# A minibinder against deoxyribose-phosphate aldolase

The target was deoxyribose-phosphate aldolase from Corynebacterium, possibly a single domain of the enzyme.

Target sequence: MIPIVSGPEASVDKARELAAGGEGVCVPPTLLTALGQVPGPVVSWAGYPTGQHHSLIKASEARLAVQCGAGMVLVVPDPAAVVAGTSTALITELVTTREAVPHPASLALVLDTDLFAADVIARTAEHAQAAGFDAVVVKKETPQLALPTYVWDEANAGLLVR

The starting design was a 78-residue minibinder: SEALEEAKAKLYRIMDEVENEDLDVEELTWALETTERIYRAFAPLLTEEERKELLELVEKAKEAIDKRLKEVEEAENN

A model of the two together, with the target as the first chain:
Amino acid sequence: MIPIVSGPEASVDKARELAAGGEGVCVPPTLLTALGQVPGPVVSWAGYPTGQHHSLIKASEARLAVQCGAGMVLVVPDPAAVVAGTSTALITELVTTREAVPHPASLALVLDTDLFAADVIARTAEHAQAAGFDAVVVKKETPQLALPTYVWDEANAGLLVR
Amino acid sequence: SEALEEAKAKLYRIMDEVENEDLDVEELTWALETTERIYRAFAPLLTEEERKELLELVEKAKEAIDKRLKEVEEAENN
């Protein structure tokens, strides 16, 4: 489980403390530069919490997070584009984000199971795979998806690898 | 269609960058992967005729990238 540091109590000292366990840490983008070297993977996010930002802004946030030391970025998509289905808006956002963040950095798409039905999540994961995303992030257990899946466990403030 | 025009715009931007910027082997390889990804990602939005049109442009972009890869690799060997 990768511990998550978030909210008004987020600090570099807390992030380093949690990272000391060797499983990594997930931090807000604003903490990345000051975090420095830590054991394990460094994860951050773009478009959190709502995903309702311009796609170029979210793509730029993801790129900057990688430049500041993140190895993986959790991208929150525009929820209206996700609900609309197979659409130009959704596909363009996914491709634009991948273009901004070259390998070896990993991208995961956040598909909140409280917001979307299971079939919407499965379809969107297929589009994310086609656009070159490496994983998806959900809030609750799902049937197998087209991509490797993490669970954002809000109760324990951690990312669970499935 | 809107999806076709968006996909074509992305491919034209790649072709322009490949022709006019000093890209290294890693950047050219990424451009090739991105070209293929554009087709794969946008294809579900397209008619069969639109897919044929986009695929023709994909092939042109791949040819431009391959040409630059050969030029860059040749320069590195000299």
């Amino acid at each position: 489980m990768i511990p998550i540091v978030s909210g008004p109590e987020a600090s570099v000292d807390k992030a380093r403390e949690l990272a000391a366990g060797g499983e990594g840490v997930c931090v807000p983008p604003t903490l990345l530069t000051a975090l420095g070297q830590v054991p394990g993977p460094v994860v951050s996010w773009a478009g959190y919490p709502t995903g309702q930002h311009h796609s170029l802004i979210k793509a730029s946030e993801a790129r900057l997070a990688v430049q500041c030391g993140a190895g993986m970025v959790l991208v929150v998509p525009d929820p209206a584009a996700v609900v609309a289905g197979t659409s130009t808006a959704l596909i363009t956002e996914l491709v634009t984000t991948r273009e901004a963040v070259p390998h070896p950095a990993s991208l995961a798409l956040v598909l909140d199971t409280d917001l979307f039905a299971a079939d919407v999540i499965a379809r969107t994961a297929e589009h994310a795979q086609a656009a070159g995303f490496d994983a998806v992030v959900v809030k609750k257990e799902t049937p197998q998806l087209a991509l490797p899946t993490y669970v954002w466990d809000e109760a324990n403030a951690g990312l669970l690898v499935r | 269609s809107e999806a076709l025009e968006e996909a074509k715009a992305k491919l034209y931007r790649i072709m322009d960058e490949v022709e006019n910027e000093d890209l290294d082997v890693e950047e050219l390889t990424w451009a090739l992967e991105t070209t293929e990804r554009i087709y794969r990602a946008f294809a579900p939005l397209l008619t069969e005729e639109e897919r044929k049109e986009l695929l023709e442009l994909v092939e042109k972009a791949k040819e431009a990238i391959d040409k630059r890869l050969k030029e860059v690799e040749e320069a590195e060997n000299n």

The site included a helical stretch of the target carrying Thr88, Ile91, Thr92, Val95, Thr96, Arg98 and Glu99. Loops flanked it, with Thr86 and Ser87 at one end and Val101 through Pro104 at the other. Gln129, Ala130 and Ala131 of another helix, followed by Gly132, completed the surface. The binder approached with two helices, the first presenting residues 2, 6 and 10 and the second presenting residues 30 to 45.

Every structure and every effect on binding described here was computed, and none was measured. Each variant was made from, and compared with, the best design so far, called the incumbent. Mutations are always in the binder, and residues numbered above 78 belong to the target.

1. With Phe42Ile, the binder ended up with far weaker predicted binding. Phe42, on the second helix, had rested against the target's Ile91, Thr92 and Val95, and the variant could not be placed on the target with confidence. Isoleucine is also hydrophobic, but it is shorter and branches next to the backbone, so it probably could not cover this patch as the flat ring did.

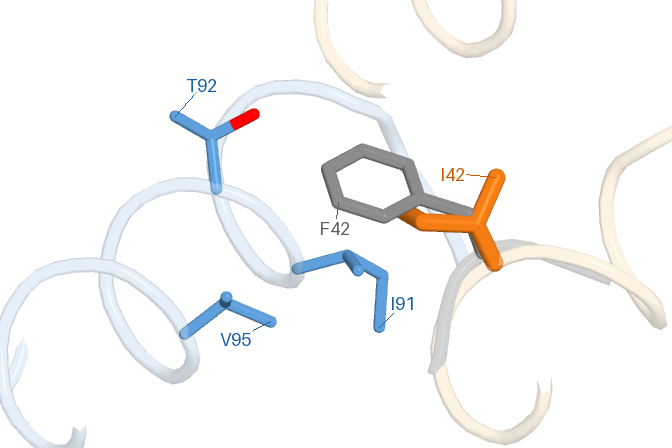
Phe42Ile laid onto the earlier design's pose near Ile91, Thr92 and Val95, with the old side chain gray, the new one orange and target residues blue. Throughout, dashed lines are the polar contacts of just the one model drawn; the description keeps to bonds found in a majority of the models.

2. Against the incumbent, Leu45His was predicted to make a much poorer binder. Leu45 had lain against the target's Thr86, Ser87 and Ile91, and histidine lost Ser87. Elsewhere, Ala41 left Ala131, the salt bridge to Glu99 passed from Lys10 to Arg13, and the binder's Glu17 came close to the like charge of Glu99. A rigid, polar ring seemed to fit poorly here and to unsettle distant contacts.

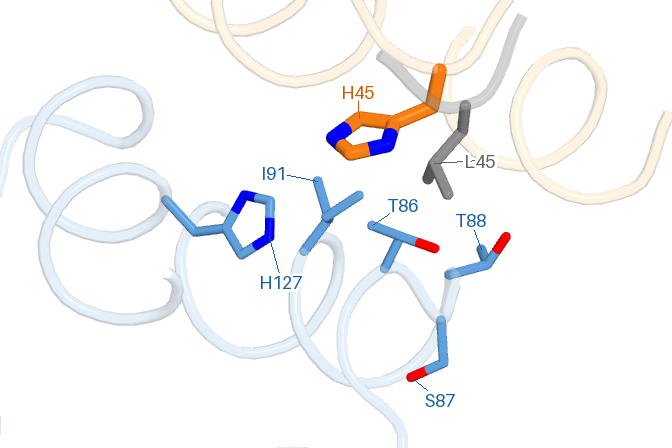
Leu45His with target residues Thr86, Ser87, Thr88, Ile91 and His127.

3. The variant combining Ala3Ile and Lys10Trp was classed by prediction as sharply affinity-lowering. Ala3 had only grazed the target's Thr88, whereas Lys10 had touched Val95, hydrogen-bonded to Thr96 and formed a salt bridge with Glu99. No reliable binding arrangement emerged. Both mutations added bulk to the first helix, and either could have been responsible.

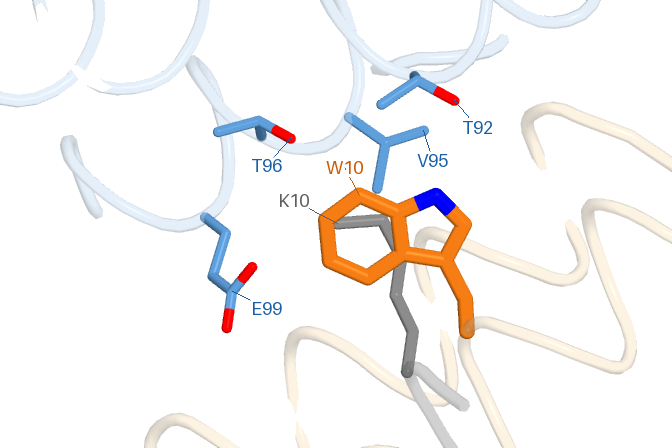
Lys10Trp with target residues Thr92, Val95, Thr96 and Glu99.

4. Together, Glu2Arg and Ala41Arg pushed predicted binding steeply downward. Glu2 had leaned on the target's Thr88 and Ala41 on Ala131, but the variant's position on the target was uncertain. An alanine that touches another alanine suggests a close approach with little room for arginine, although the charge reversal at position 2 may also have mattered.

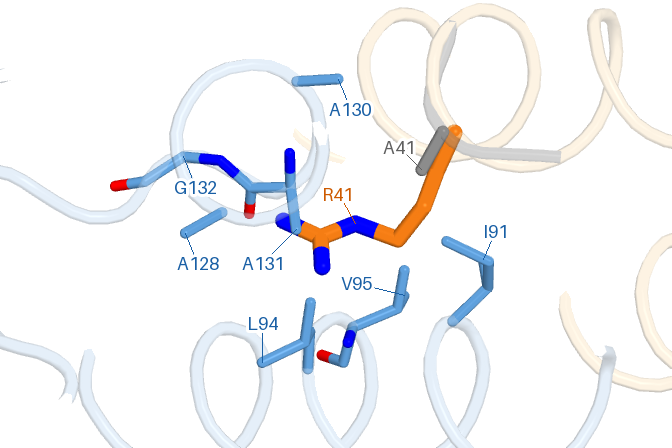
Ala41Arg laid onto the earlier design's pose, among target residues including Ile91, Val95, Ala130 and Ala131.

5. Checked in silico, Arg40Lys looked about even with the incumbent. Arg40 had both touched the target's Ala130 and hydrogen-bonded to its backbone. Lysine kept the touch and gave up the hydrogen bond, which suggested that the bond was worth little. Exposed hydrogen bonds often are, because water can replace them. The starting design remained the incumbent.

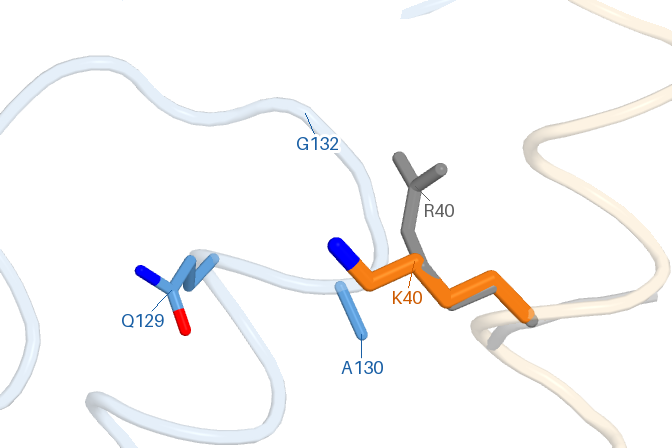
Arg40Lys with target residues Gln129, Ala130 and Gly132.

6. According to the model, binding improved after Arg37Asn. Arg37 had lain against the target's Arg98 and Ala131, hydrogen-bonding to the backbone of the latter. Asparagine kept both interactions with Ala131 and withdrew from Arg98, plausibly relieving repulsion between two positive side chains. The binder's Trp30 also gained packing and a backbone hydrogen bond with Glu99, and Glu33 bonded to His103, while Lys10 lost its salt bridge. This variant became the incumbent.

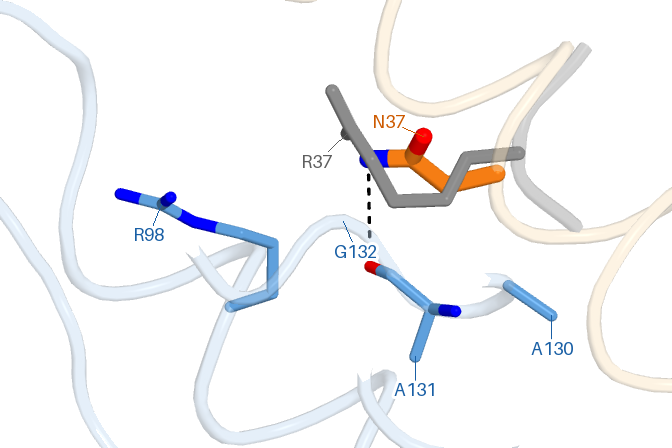
Arg37Asn with target residues Arg98, Ala130, Ala131 and Gly132.

7. With Lys10Phe and Thr34Arg, the binder ended up with stronger predicted binding. Phenylalanine traded the lysine's hydrogen bond to Thr96 for broad packing over the target's Thr92, Val95, Thr96 and Glu99. Arg34 kept the threonine's contact with Glu99 and added a salt bridge, so that charge again had a partner. Glu6 lost its packing on Thr92, and Trp30 let go of Glu99. This comparison could not divide the credit between the mutations, and both were carried forward with Asn37.

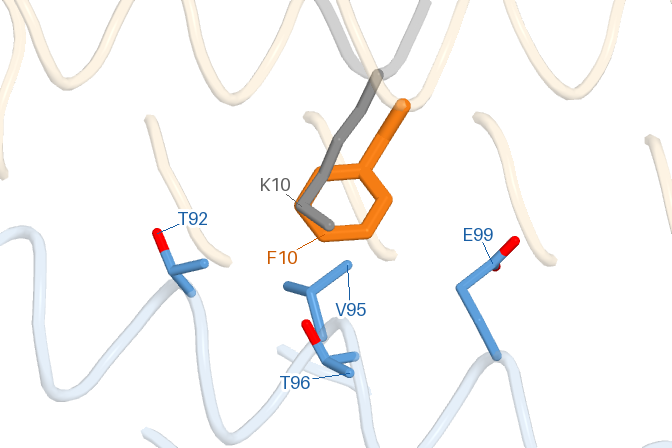
Lys10Phe with target residues Thr92, Val95, Thr96 and Glu99.

8. Relative to the new incumbent, Phe10Lys with Phe42Met was predicted to leave a far poorer binder. Lys10 recovered its polar interactions with the target's Thr96 and Glu99 but covered less of the helix. Met42 merely brushed Ile91 and Thr92, where the ring had sat on Ile91 and Val95. Hydrogen bonds from Glu33 and Asn37 did not compensate. Losing both aromatic rings probably stripped away much of the hydrophobic contact, though their separate shares were unknown.

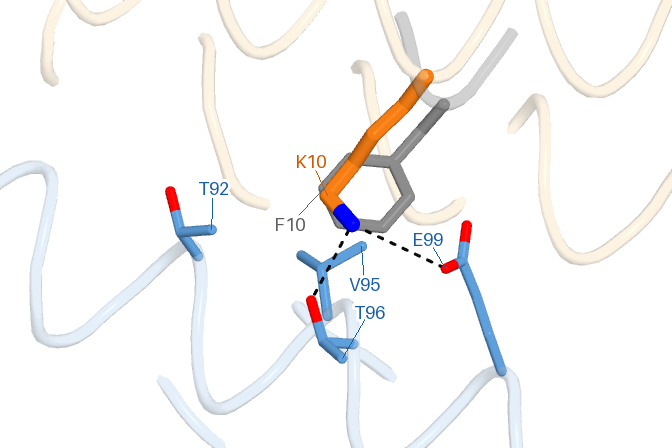
Phe10Lys with target residues Thr92, Val95, Thr96 and Glu99.

9. The variant carrying Glu2Asp and Arg40Lys was predicted to be roughly affinity-preserving. The shorter Asp2 hardly reached the target's Thr88, and Lys40 again touched Ala130 without the backbone hydrogen bond. Arg34 also lost its packing against Glu99, though not its salt bridge. These contacts appeared dispensable, but with no gain the mutations were not kept.

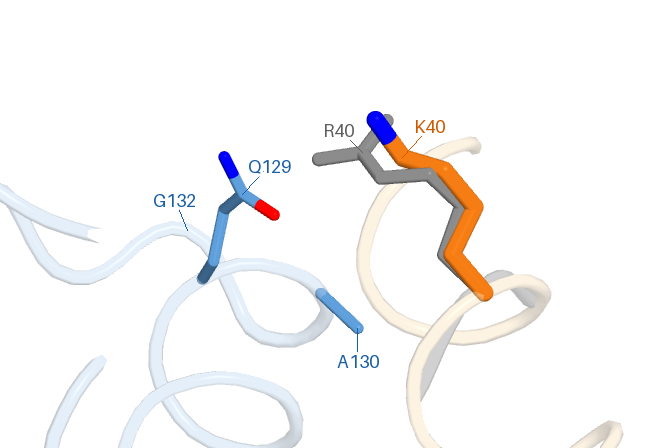
Arg40Lys with target residues Gln129, Ala130 and Gly132.

10. Ile14Phe drove computed binding far downward. Ile14, on the first helix, had only skimmed the target's Glu99, and phenylalanine made no consistent contact with the target. Arg34 lost its packing on Glu99, but that had been tolerated in variant 9, so the contacts did not explain the drop. The larger ring may have disturbed packing between the binder's own helices.

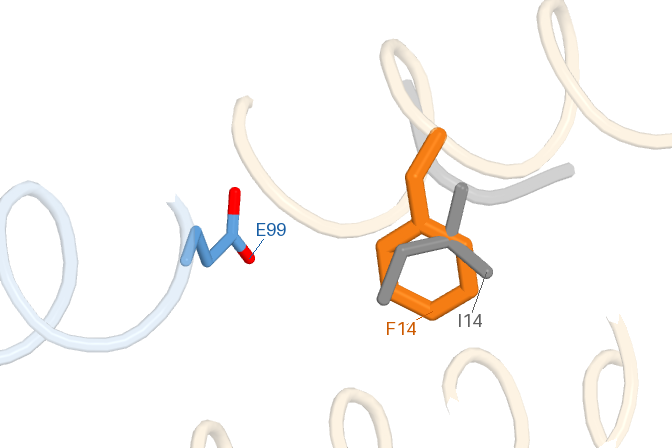
Ile14Phe with target residue Glu99.

11. When modelled, Arg40Gln looked neither better nor worse. Glutamine stayed against the target's Ala130 without bonding to its backbone. Further along the helix, Trp30 shifted from Arg98 and Pro102 toward Pro104, and Arg34 packed against His103 instead of Glu99. Position 40 apparently needed neither the hydrogen bond nor a positive charge, and the incumbent stood.

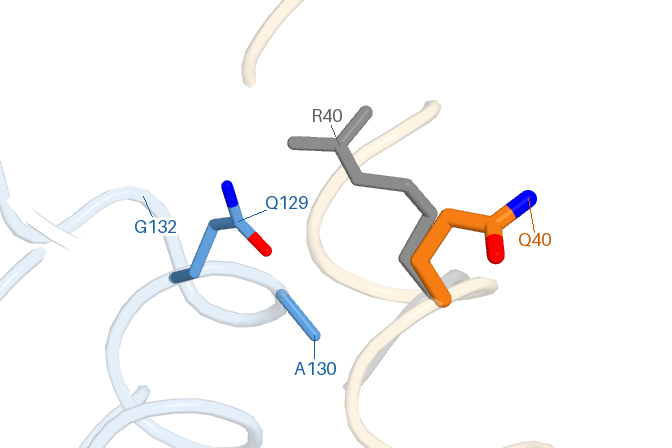
Arg40Gln with target residues Gln129, Ala130 and Gly132.

12. In the model, binding after Phe42Leu and Leu45Glu fell far below the incumbent's. The original residues had shared the target's Ile91, with Phe42 extending to Val95 and Leu45 to Thr86 and Ser87. The variant had no dependable placement. Shrinking one hydrophobic side chain and putting a charge beside it probably spoiled this patch, since a carboxylate is costly to bury, but neither mutation was tested alone.

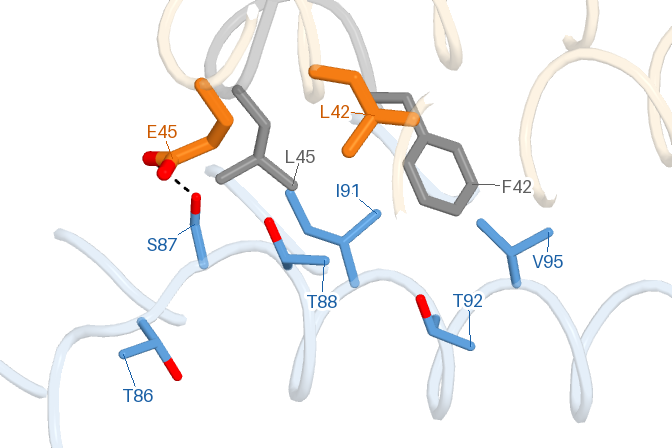
Leu45Glu and Phe42Leu with target residues Thr86, Ser87, Thr88, Ile91, Thr92 and Val95.

13. As for Ala41Phe, the binder was left with much weaker predicted binding. The methyl group of Ala41 had met the target's Ala131, and with a ring in its place no convincing complex was obtained. This single mutation supported the steric reading of variant 4. Even a hydrophobic side chain seemed unable to fit where helix and target came so close.

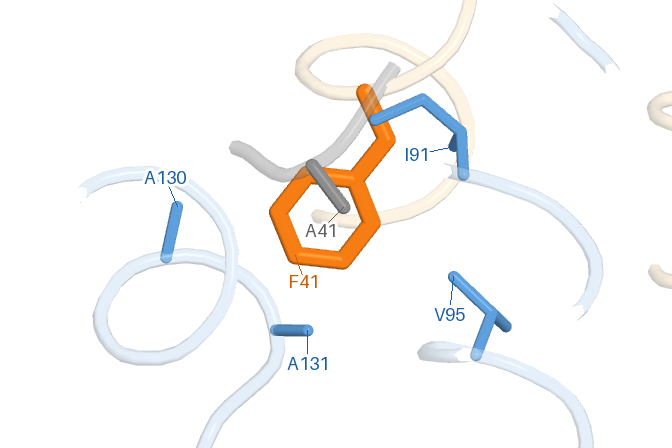
Ala41Phe with target residues Ile91, Val95, Ala130 and Ala131.

14. Against the incumbent, Glu6Asp was predicted to leave binding essentially unchanged. Glu6 had been in only faint contact with the target's Thr88 and Thr92. Aspartate formed a hydrogen bond to Thr92, and Phe42 regained contact with that threonine. The benefit may have been offset by the cost of shedding water, or by aspartate's weaker preference for helices. The mutation was not kept.

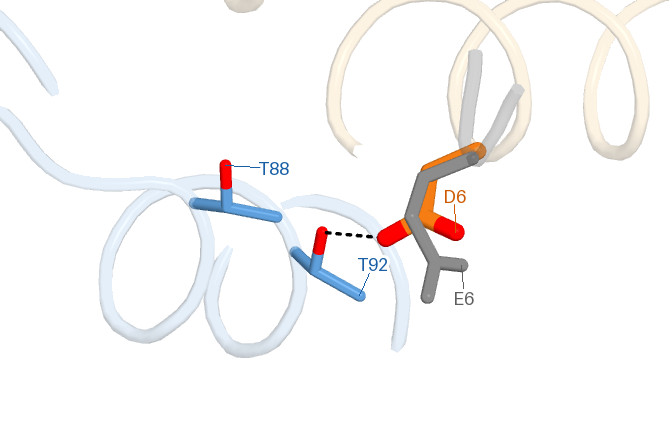
Glu6Asp with target residues Thr88 and Thr92.

15. The variant with Trp30Phe and Ala41Lys was rated strongly affinity-lowering in the prediction. Trp30 had spread over the target's Arg98, Pro102 and His103, and Ala41 had sat against Ala131. How the variant would bind could not be resolved. Lysine fitted the pattern of large residues faring badly at position 41, so the result said little about whether position 30 required tryptophan.

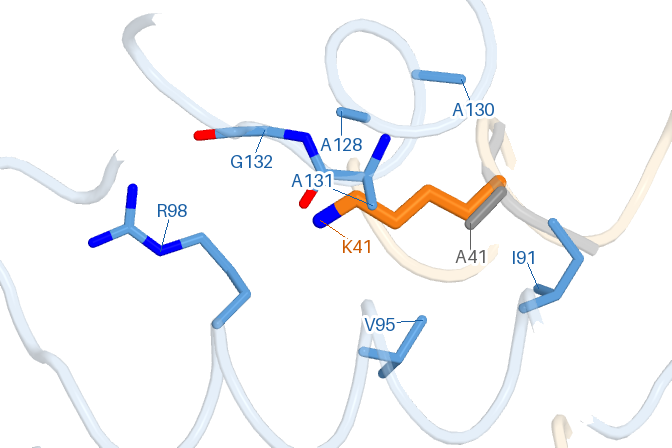
Ala41Lys laid onto the earlier design's pose, among target residues including Ile91, Val95, Arg98 and Ala131.

16. Leu45Phe moved predicted binding downward. The ring kept the leucine's contacts with the target's Thr86, Ser87 and Ile91 and reached Thr88 and His127 as well. On the first helix, Glu6 gained a hydrogen bond to Thr92 while Glu2 lost Thr88. Touching more of the target did not mean fitting it better. Leucine's shape probably suited this spot more than either ring, with the polar histidine of variant 2 the more damaging.

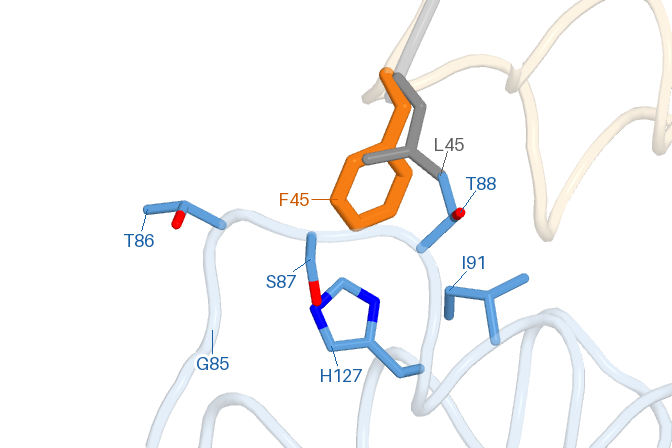
Leu45Phe with target residues Gly85, Thr86, Ser87, Thr88, Ile91 and His127.

17. Checked computationally, Glu6Asp with Phe10Val looked like a step down in binding. Asp6 packed against the target's Thr92 and hydrogen-bonded to it, while Val10 kept Val95 and Glu99 but lost Thr92 and Thr96. Small gains at Asn37 and Phe42 did not make up the difference. Because Glu6Asp alone had been neutral in variant 14, the reduced coverage at position 10 was the likely cause.

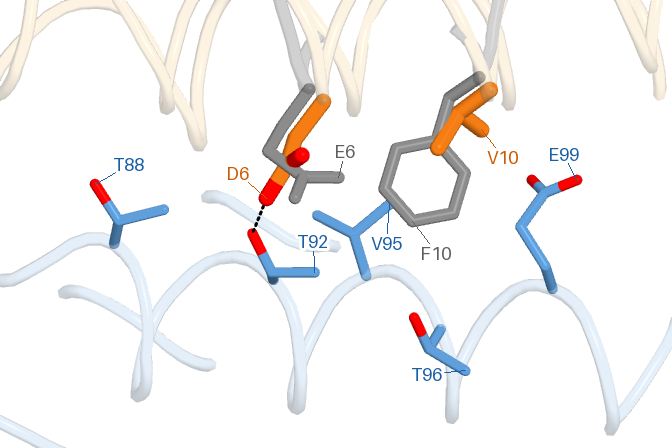
Phe10Val and Glu6Asp with target residues Thr88, Thr92, Val95, Thr96 and Glu99.

18. By the model's account, binding after Arg40Leu and Leu45Gln dropped a long way. Arg40 had engaged the target's Ala130, and Leu45 had covered Thr86, Ser87 and Ile91. No trustworthy bound structure resulted. Suspicion fell on the polar Gln45, since position 45 had been sensitive and position 40 tolerant. However, only polar replacements had been tolerated at position 40, so leucine there could not be cleared.

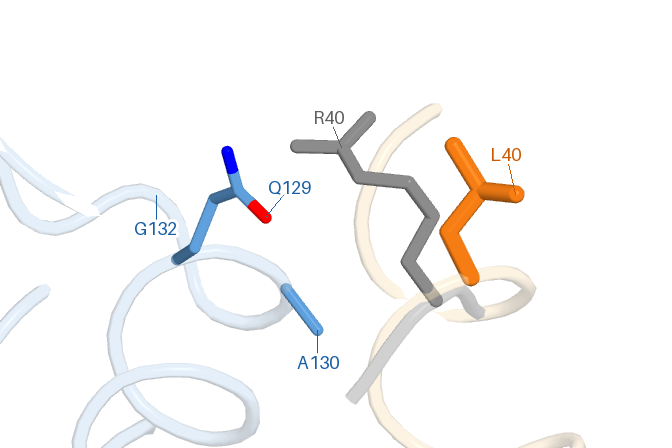
Arg40Leu laid onto the earlier design's pose near target residues Gln129, Ala130 and Gly132.

19. With Phe10Ile, the binder ended up with weaker predicted binding. Isoleucine held only the target's Val95, giving up Thr92, Thr96 and Glu99. Glu6 settled against Thr88 and Thr92, and Trp30 against Glu99, without restoring the loss. As with valine, hydrophobicity alone seemed insufficient, and the reach and flat face of phenylalanine appeared to matter.

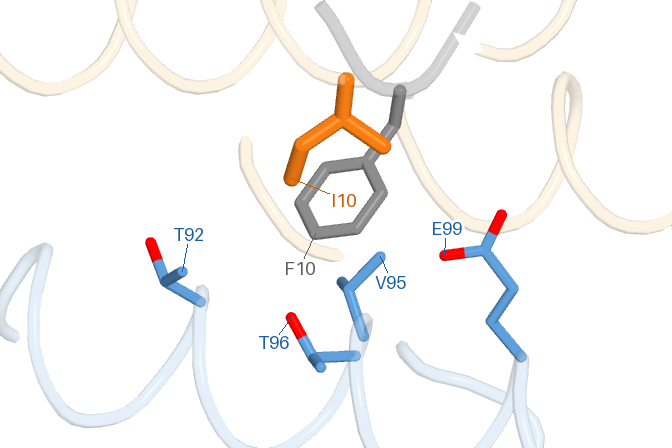
Phe10Ile with target residues Thr92, Val95, Thr96 and Glu99.

The best design overall was variant 7, which carried Lys10Phe, Thr34Arg and Arg37Asn. It was predicted to bind far better than the starting design, with a confidently modelled interface.

Final sequence: SEALEEAKAFLYRIMDEVENEDLDVEELTWALERTENIYRAFAPLLTEEERKELLELVEKAKEAIDKRLKEVEEAENN

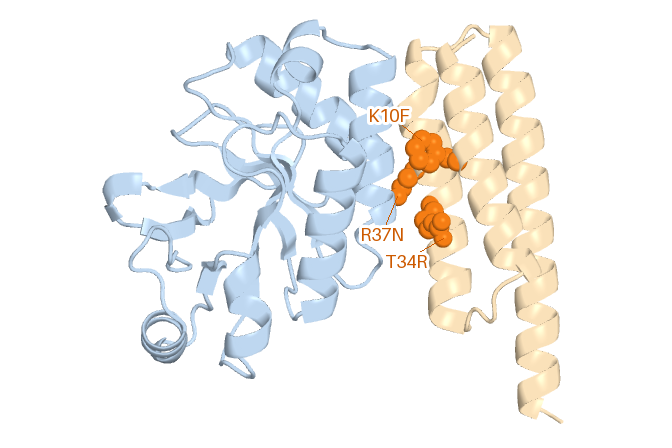
The whole final complex, with the target pale blue, the binder pale orange and side chains that differ from the start shown as orange spheres.

For this target, the predictions favored close hydrophobic coverage of the helix around Ile91 and Val95. Phenylalanines at binder positions 10 and 42 supplied it, with leucine at 45 meeting Ile91 and the adjoining loop, and a small alanine at 41 facing Ala131. At the charged end of the site, they favored a short, neutral asparagine at 37 over an arginine beside the target's Arg98. Arginine at 34 paired with Glu99 and Trp30 lay over Arg98, Pro102 and His103, though neither was tested by a single mutation. Positions 2 and 6 accepted a shorter acid, and position 40 accepted lysine or glutamine.

The predictions argued against smaller, branched side chains at 10 and 42, bulk at 41, rings or polar groups at 45, and phenylalanine at 14. They rewarded side chains whose shape and charge matched the target surface more reliably than they rewarded an extra contact or hydrogen bond.